Designing a minibinder for an MGMT family protein

The target is an MGMT family protein from Pyrodictiaceae.

Target sequence: MGELDRPYKRKENLIDELVYTIVQLIPIGYTVTYKAIAELLCMHPRRVALALRRNIKPIIVPCHRVVGTRSLGGYTPANVGFKEKLLQLEGALTRSRKLLKRINSAKQLMELIFNCKGRNCIVIDDH

Starting binder: QMNLSDMTPEQKMRILKRLMKIVEKLLKFAEKHKDKKKGKKFKKIQKNFKLMEKKLKKRIKKEKQ

Computed backbone of the complex, before any changes:
Amino acid sequence: MGELDRPYKRKENLIDELVYTIVQLIPIGYTVTYKAIAELLCMHPRRVALALRRNIKPIIVPCHRVVGTRSLGGYTPANVGFKEKLLQLEGALTRSRKLLKRINSAKQLMELIFNCKGRNCIVIDDH
Amino acid sequence: QMNLSDMTPEQKMRILKRLMKIVEKLLKFAEKHKDKKKGKKFKKIQKNFKLMEKKLKKRIKKEKQ
Repeated sequence: MGELDRPYKRKENLIDELVYTIVQLIPIGYTVTYKAIAELLCMHPRRVALALRRNIKPIIVPCHRVVGTRSLGGYTPANVGFKEKLLQLEGALTRSRKLLKRINSAKQLMELIFNCKGRNCIVIDDH
Repeated sequence: QMNLSDMTPEQKMRILKRLMKIVEKLLKFAEKHKDKKKGKKFKKIQKNFKLMEKKLKKRIKKEKQ
């Protein structure tokens, strides 16, 4: 249990927990891009992908609902084929492989999670 | 079939408070290690979550009436 860098590991676990907590709020039938989560959490999309790759509770944290901007992305618990079938079962992906309700911005993600609209509900990163 | 999009405002508030607690720990970490760049980022996230909390509290209060 000794750590070469306990402060580093603790910070990284907390960042992972932020990602997992946001992902748990993605409803069935929707997908959210790595970019959208990264914008909301002020981090790089690669850091979001790293957190999801480290997810050891895929039933509780539905990482299959997180996708790339131009592809489904990977699915570490199994493979992209399985991810595709899960998304089809959930009604988020058609038989022709079209994503129906894909959220690709922090603004859209906030609207989805908190059921609010207009500028008062949306907090946009200036970058 | 269960639909997680039907979370109640109270359930969303619990999740939001978890998010805020995590950010608070990250802010303390950034302060302890004098990481001004990360501290600035975490403060921005915290501000966003506090605004969401305020709006969600109003919605919960309105729905109880």

Every structure here is a prediction, and every binding outcome is inferred from those structures rather than measured.

1. What does N3→V/L26→M/F29→Y/R59→L do to the starting binder? N3 has no stable contact, L26 rests on target L14, I15 and L18, F29 meets target P7 and K11, and R59 hydrogen-bonds to the target's F114 backbone. The mutations are predicted to impair binding greatly. The binder shifts and V3 reaches target I28, but M26 keeps only target L14, Y29 only target K11, and L59 nothing steady. Lost nonpolar packing and hydrogen bonding may both contribute.

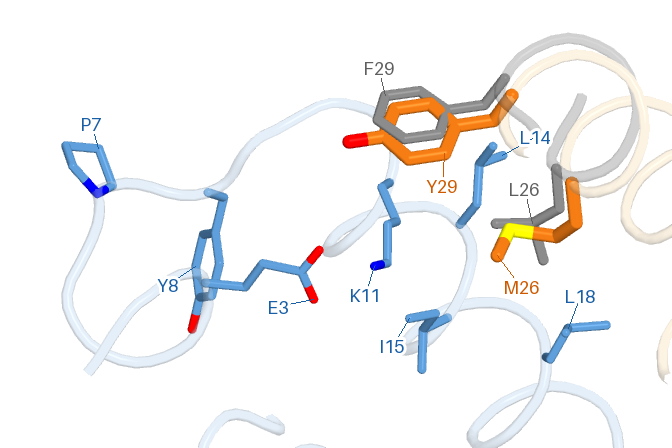
L26→M/F29→Y near target P7, K11, L14, I15 and L18, with old side chains gray, new ones orange and target residues blue. In every panel, a dashed line is a polar contact in that particular model; the description keeps to bonds found in a majority of the models.

2. What about L26→I alone, at the leucine facing target L14, I15 and L18? This variant is predicted to impair binding severely. I26 holds only target L14, and binder L56 leaves target F114. Isoleucine branches closer to the backbone than leucine, so shape probably matters here as well as hydrophobicity.

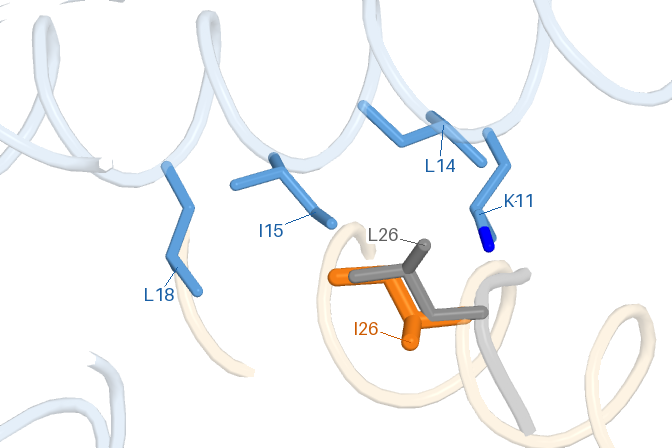
L26→I beside target L14, I15 and L18.

3. How does N48→V fare, where the asparagine only grazes target V123? It is predicted to impair binding. The valine gains packing against target I124, so the contacts do not explain the result.

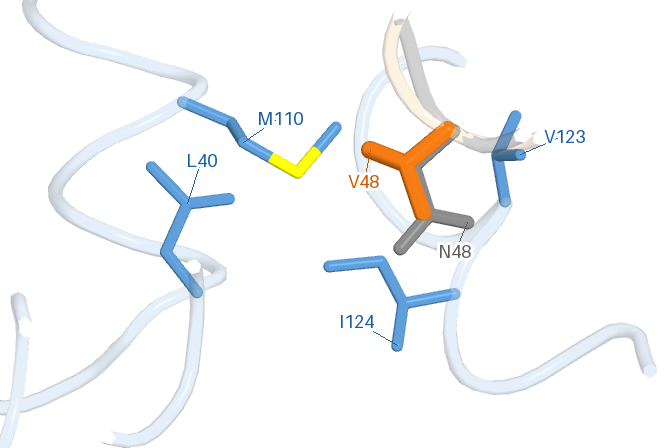
N48→V near target L40, V123 and I124.

4. What follows from K12→Q/L19→I/F29→R/L51→Q? K12 lies against target I113 and hydrogen-bonds to its backbone, L19 covers target L18, T21 and I22, F29 meets target P7 and K11, and L51 skims target N120 and V123. Predicted binding is about unchanged, and the variant is not kept. In a shifted pose, Q12 bonds to the target's F114 backbone, I19 keeps target T21, R29 meets target L14, and Q51 has no steady partner. New contacts may offset lost ones.

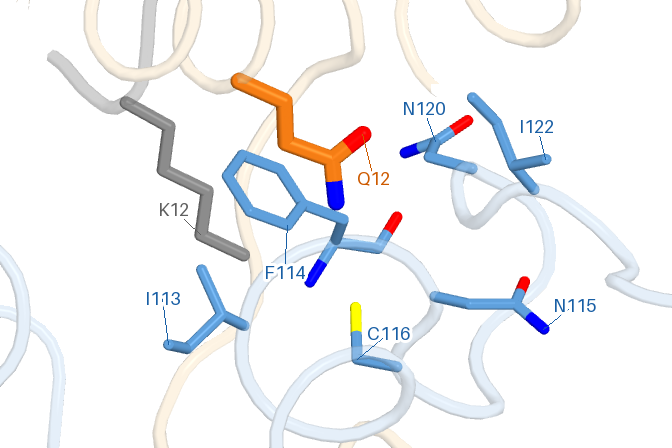
K12→Q near target I113 and F114.

5. What happens with K12→L/L16→A/R18→K? K12 bonds to the target's I113 backbone, L16 rests on target F114, and R18 hydrogen-bonds to target T21. Binding is predicted to be greatly impaired. The binder cannot be placed reliably, so its new contacts are unknown. Leucine's side chain cannot hydrogen-bond and alanine offers little packing surface, either of which could matter.

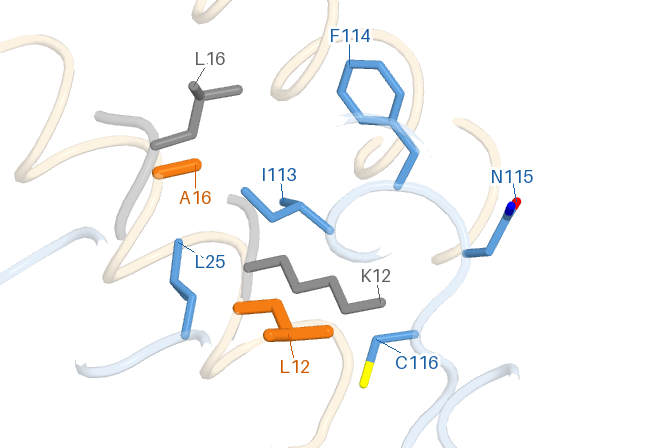
K12→L/L16→A near target L25, I113 and F114.

6. How does K12→L/I45→R/K55→Y compare? K12 holds target I113, I45 sits against target L41 and C42, and K55 brushes target N120. The set is predicted to impair binding sharply. No trustworthy pose emerges, though losing the lysine's hydrogen bond at 12 and putting a charge against a nonpolar patch at 45 are plausible costs.

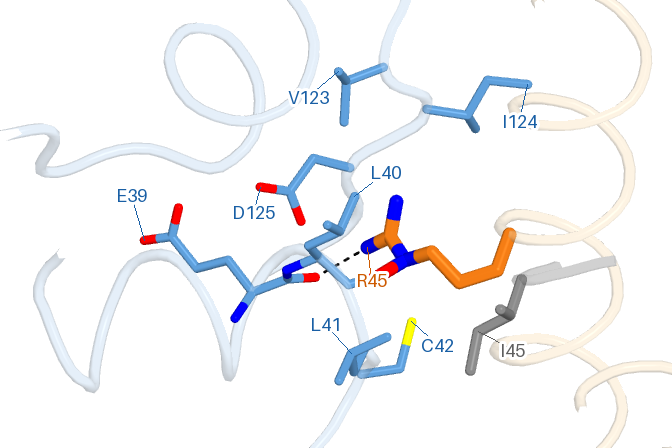
I45→R beside target L40, L41 and C42.

7. What comes of L19→Q/K38→D/K41→W/K44→N? L19 covers target L18, T21 and I22, and K38 lies near the similarly charged target K11. K41 and K44 touch target C42, with K44 also salt-bridging to target D126. Predicted binding stays about level, so the starting binder remains the best design so far. The pose shifts, D38 pairs with target K11, and W41 spreads over target I15, C42 and M43. These gains may be cancelled as Q19 loses target I22 and N44 gives up the salt bridge.

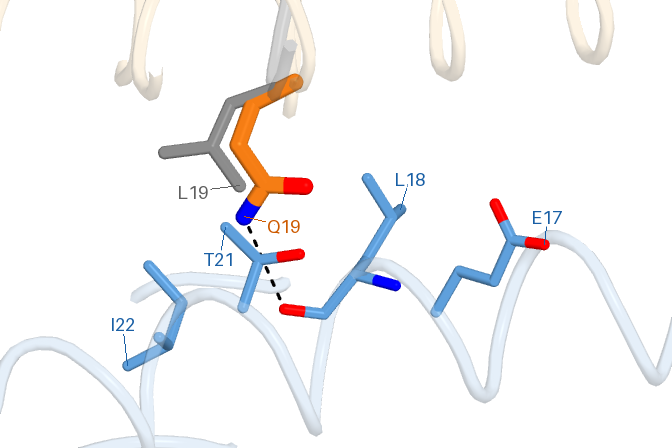
L19→Q facing target L18, T21 and I22.

8. What is the effect of H33→Y/K44→Y/I45→L/R59→V? H33 grazes target P7, K44 meets target C42 and D126, I45 touches target L41 and C42, and R59 bonds to the target's F114 backbone. Together they are predicted to impair binding. Y33 settles on target P7 and Y44 on target C42 and D125, while L45 keeps only target L41. Losing the salt bridge at 44 and the hydrogen bond at 59 may outweigh the added aromatic contact.

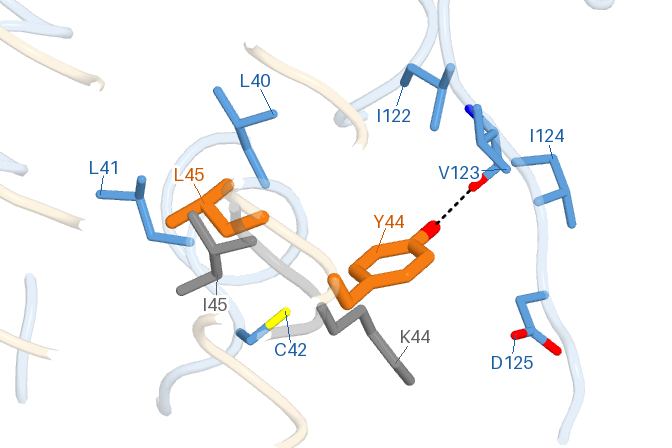
K44→Y/I45→L near target L41, C42, V123 and D125.

9. Does V23→E matter, given that the valine lies against target L18? The mutation is predicted to impair binding. Glutamate hardly reaches that leucine, and its charge is probably costly beside a hydrophobic surface.

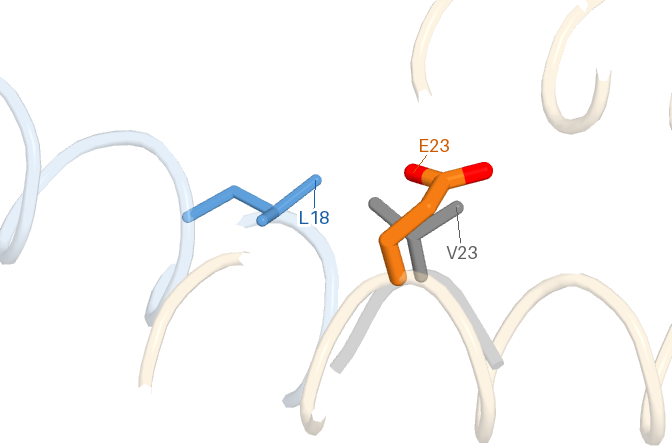
V23→E beside target L18.

10. And K55→L, where the lysine only brushes target N120? This is predicted to improve binding, and the variant becomes the best design so far. L55 makes just a glancing contact with target C121, which explains little, although a nonpolar side chain may suit the surroundings better.

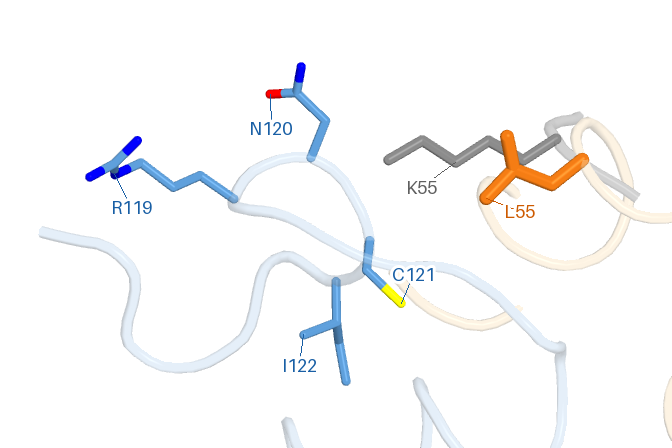
K55→L near target N120 and C121.

11. With L55 carried forward, what does L4→Y do to a loop residue that skims target I28? It is predicted to impair binding. Tyrosine touches the same residue just as lightly, leaving no evident reason in the contacts.

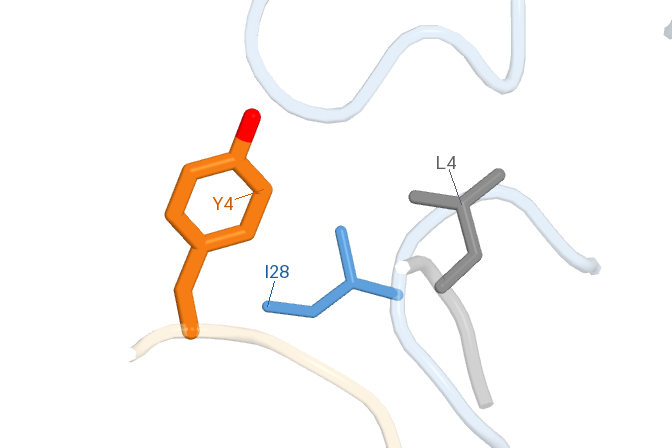
L4→Y near target I28, with the old binder laid onto the new pose.

12. How does K38→D/K41→A/R59→Q turn out? K38 sits near the positive target K11, K41 touches target C42, and R59 now rests on target N115. The variant is predicted to improve binding and is carried forward. D38 forms a salt bridge with target K11, Q59 hydrogen-bonds to the target's F114 backbone, and A41 scarcely meets target C42. Turning repulsion into attraction and regaining a backbone bond probably help, but no mutation is tested alone.

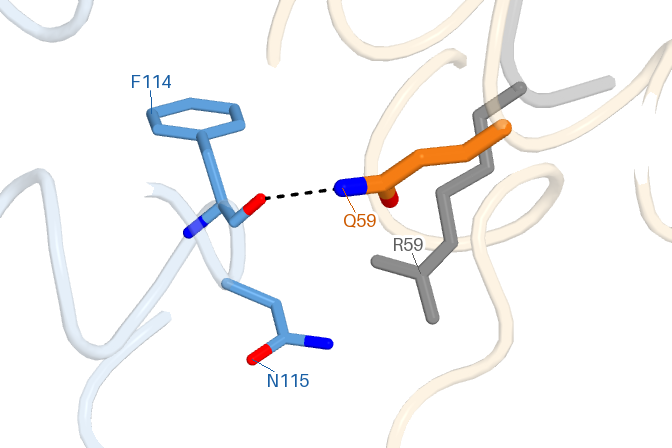
R59→Q beside target F114 and N115.

13. What does K12→H/D35→E/N48→F/M52→Q bring? K12 holds target I113, D35 grazes target K11, N48 now bonds to the target's V123 backbone, and M52 lies on target M110 and F114. Predicted binding is heavily impaired. H12 retains the bond to target I113 and E35 pairs with target K11. However, F48 trades its hydrogen bond for packing against target L40, M110 and I124, and polar Q52 loses target M110, both possible causes.

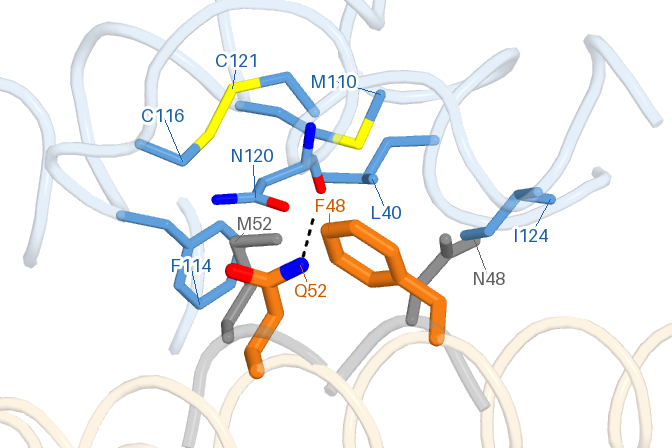
M52→Q/N48→F near target L40, M110, F114 and I124.

14. What about I22→Y/K44→S/N48→F? I22 nestles among target L14, E17 and L18, K44 touches target C42 and I124, and N48 bonds to target V123. These mutations are predicted to impair binding greatly. Y22 keeps only target E17, S44 has no lasting contact, and F48 meets target L40 and M110. Binder D38 also loses its salt bridge, suggesting that the bulky rings disturb the wider fit.

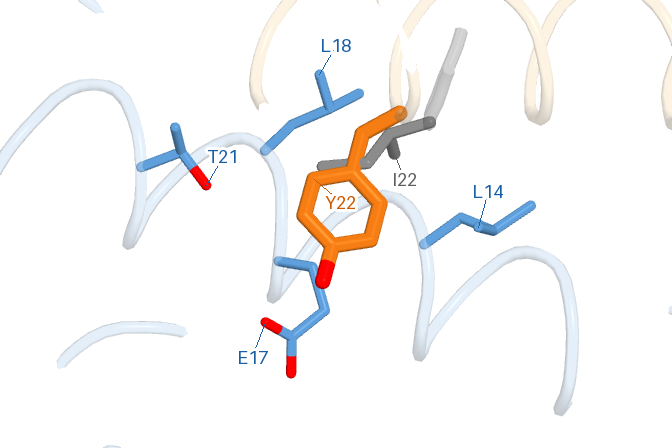
I22→Y facing target L14, E17 and L18.

15. Where does I22→L/K44→L/M52→Y/L55→W lead? I22 contacts target L14, E17 and L18, K44 target C42 and I124, M52 target M110 and F114, and L55 now target C116. The combination is predicted to impair binding severely. With no reliable pose, crowding by the larger rings at 52 and 55 is only a guess.

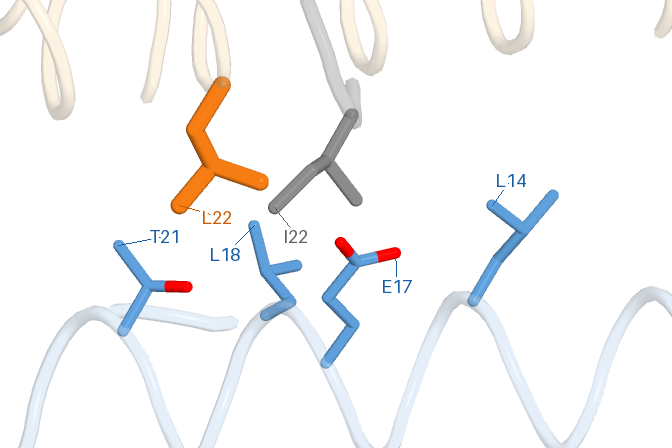
I22→L near target L14, E17 and L18, with the variant laid onto the earlier design's pose.

16. What does N48→W do alone, replacing the asparagine bonded to the target's V123 backbone? It is predicted to impair binding greatly. Tryptophan bonds to the target's L40 backbone and lies across target L40, C42 and I124, while binder K44 loses target C42. Despite this broad contact, a compact amide seems to fit the site better.

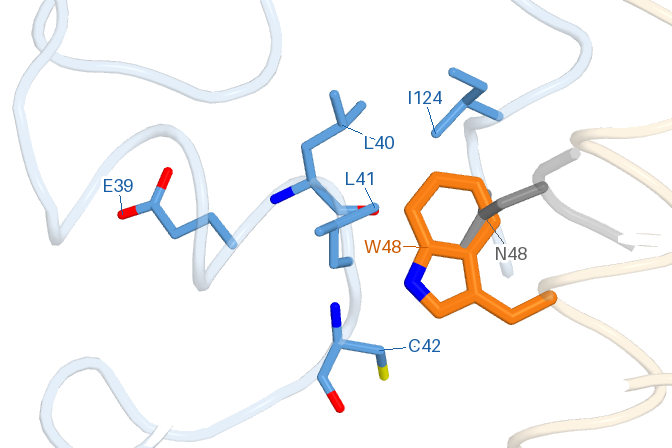
N48→W near target L40, C42 and I124, with the old binder laid onto the new pose.

17. How does L4→P/K25→Q/K47→R/L56→A fare? L4 skims target I28, K25 rests on target L14, K47 grazes target V123, and L56 lies against target F114. The set is predicted to improve binding, giving a new best design so far. P4 has no steady contact and A56 hardly meets target F114, but Q25 keeps target L14 and R47 reaches target I124. Binder L19 and L26 both gain contact with target L18, so better seating of the first helix may be responsible.

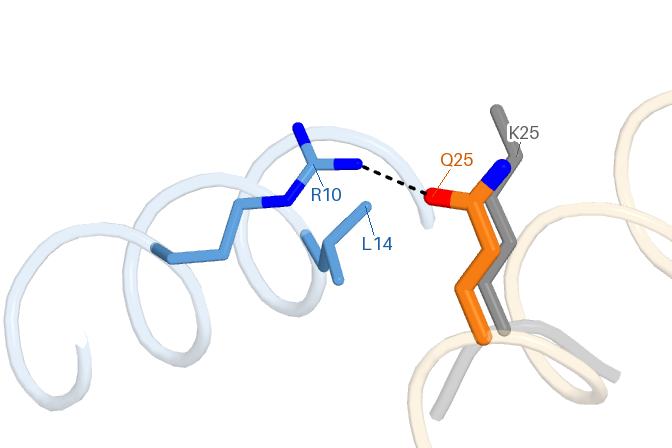
K25→Q beside target R10 and L14.

18. What results from S5→D/L19→V/I45→M/N48→R? S5 has no stable partner, L19 covers target L18, T21 and I22, I45 meets target L41 and C42, and N48 now bonds to the backbones of target L40 and I124. The variant is predicted to impair binding. D5 reaches target I28, M45 meets target L18 and L41, and R48 bonds to the backbones of target E39 and L40. The cost may lie in the shorter V19 losing target I22, or in R48 giving up the bond to target I124.

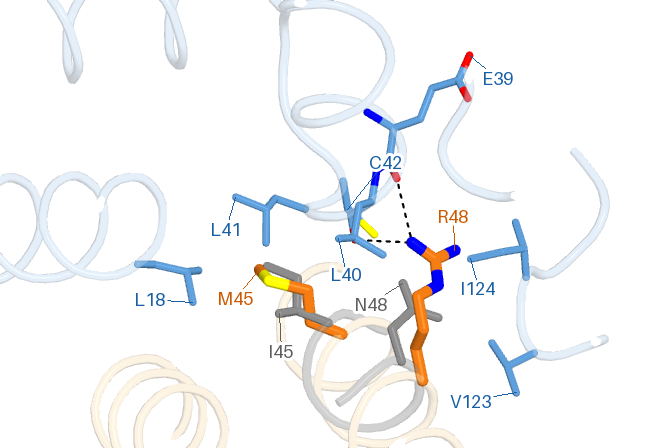
N48→R/I45→M near target L18, E39, L40, L41 and I124.

19. What changes with M7→L/Q11→H/R18→K? M7 brushes target Q24 and L25, Q11 has no steady contact, and R18 now forms a salt bridge with target E17. Predicted binding is much the same, and the mutations are not kept. L7 settles on target L25, H11 stays free, and K18 meets target T21, so added packing may balance the lost salt bridge.

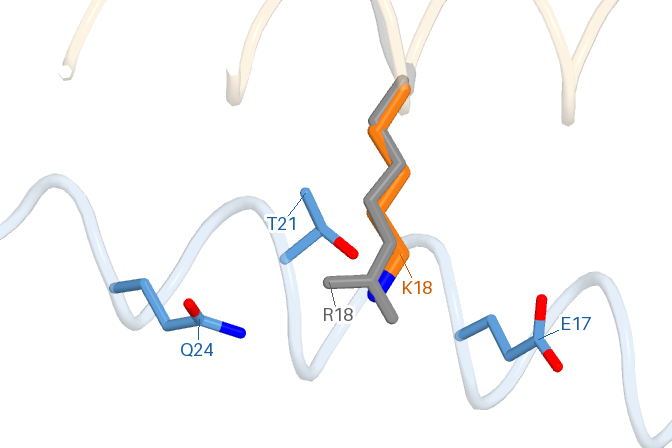
R18→K near target E17, T21 and Q24.

The best design overall is variant 17, which carries L4→P/K25→Q/K38→D/K41→A/K47→R/K55→L/L56→A/R59→Q. Together these mutations are predicted to improve binding greatly over the start.

Final binder: QMNPSDMTPEQKMRILKRLMKIVEQLLKFAEKHKDKKDGKAFKKIQRNFKLMEKLAKKQIKKEKQ

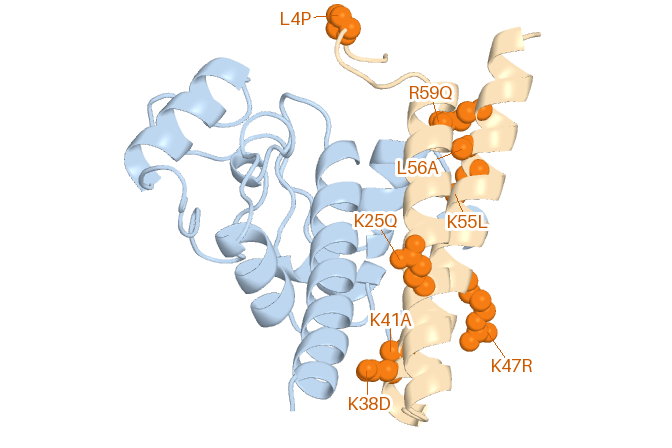
The whole final complex, with the target pale blue, the binder pale orange and side chains that differ from the start as orange spheres.

On the binder's first helix, the predictions favor closely fitted nonpolar side chains. L19, I22 and L26 cover the target surface around L14, I15, L18 and I22, while binder I15, L16 and F29 extend the contact to target L25, F114 and P7, respectively. Even isoleucine at binder position 26 is strongly disfavored, and glutamate at 23 is also unfavorable.

On the second helix, they favor hydrophobic I45, F49, L51, M52 and L55 against target L40, L41, M110, F114 and C116. Of the retained mutations, only K55→L shows a predicted benefit on its own.

The favored polar contacts are an acidic binder residue at 38 opposite target K11, and hydrogen-bond donors at 12 and 59 for the backbones of target I113 and F114, though this evidence comes from combined mutations. Binder N48 is best kept, since every variant replacing it is predicted to impair binding. Large aromatic rings are best avoided there, and possibly at binder positions 22, 52 and 55, where they appear only alongside other mutations.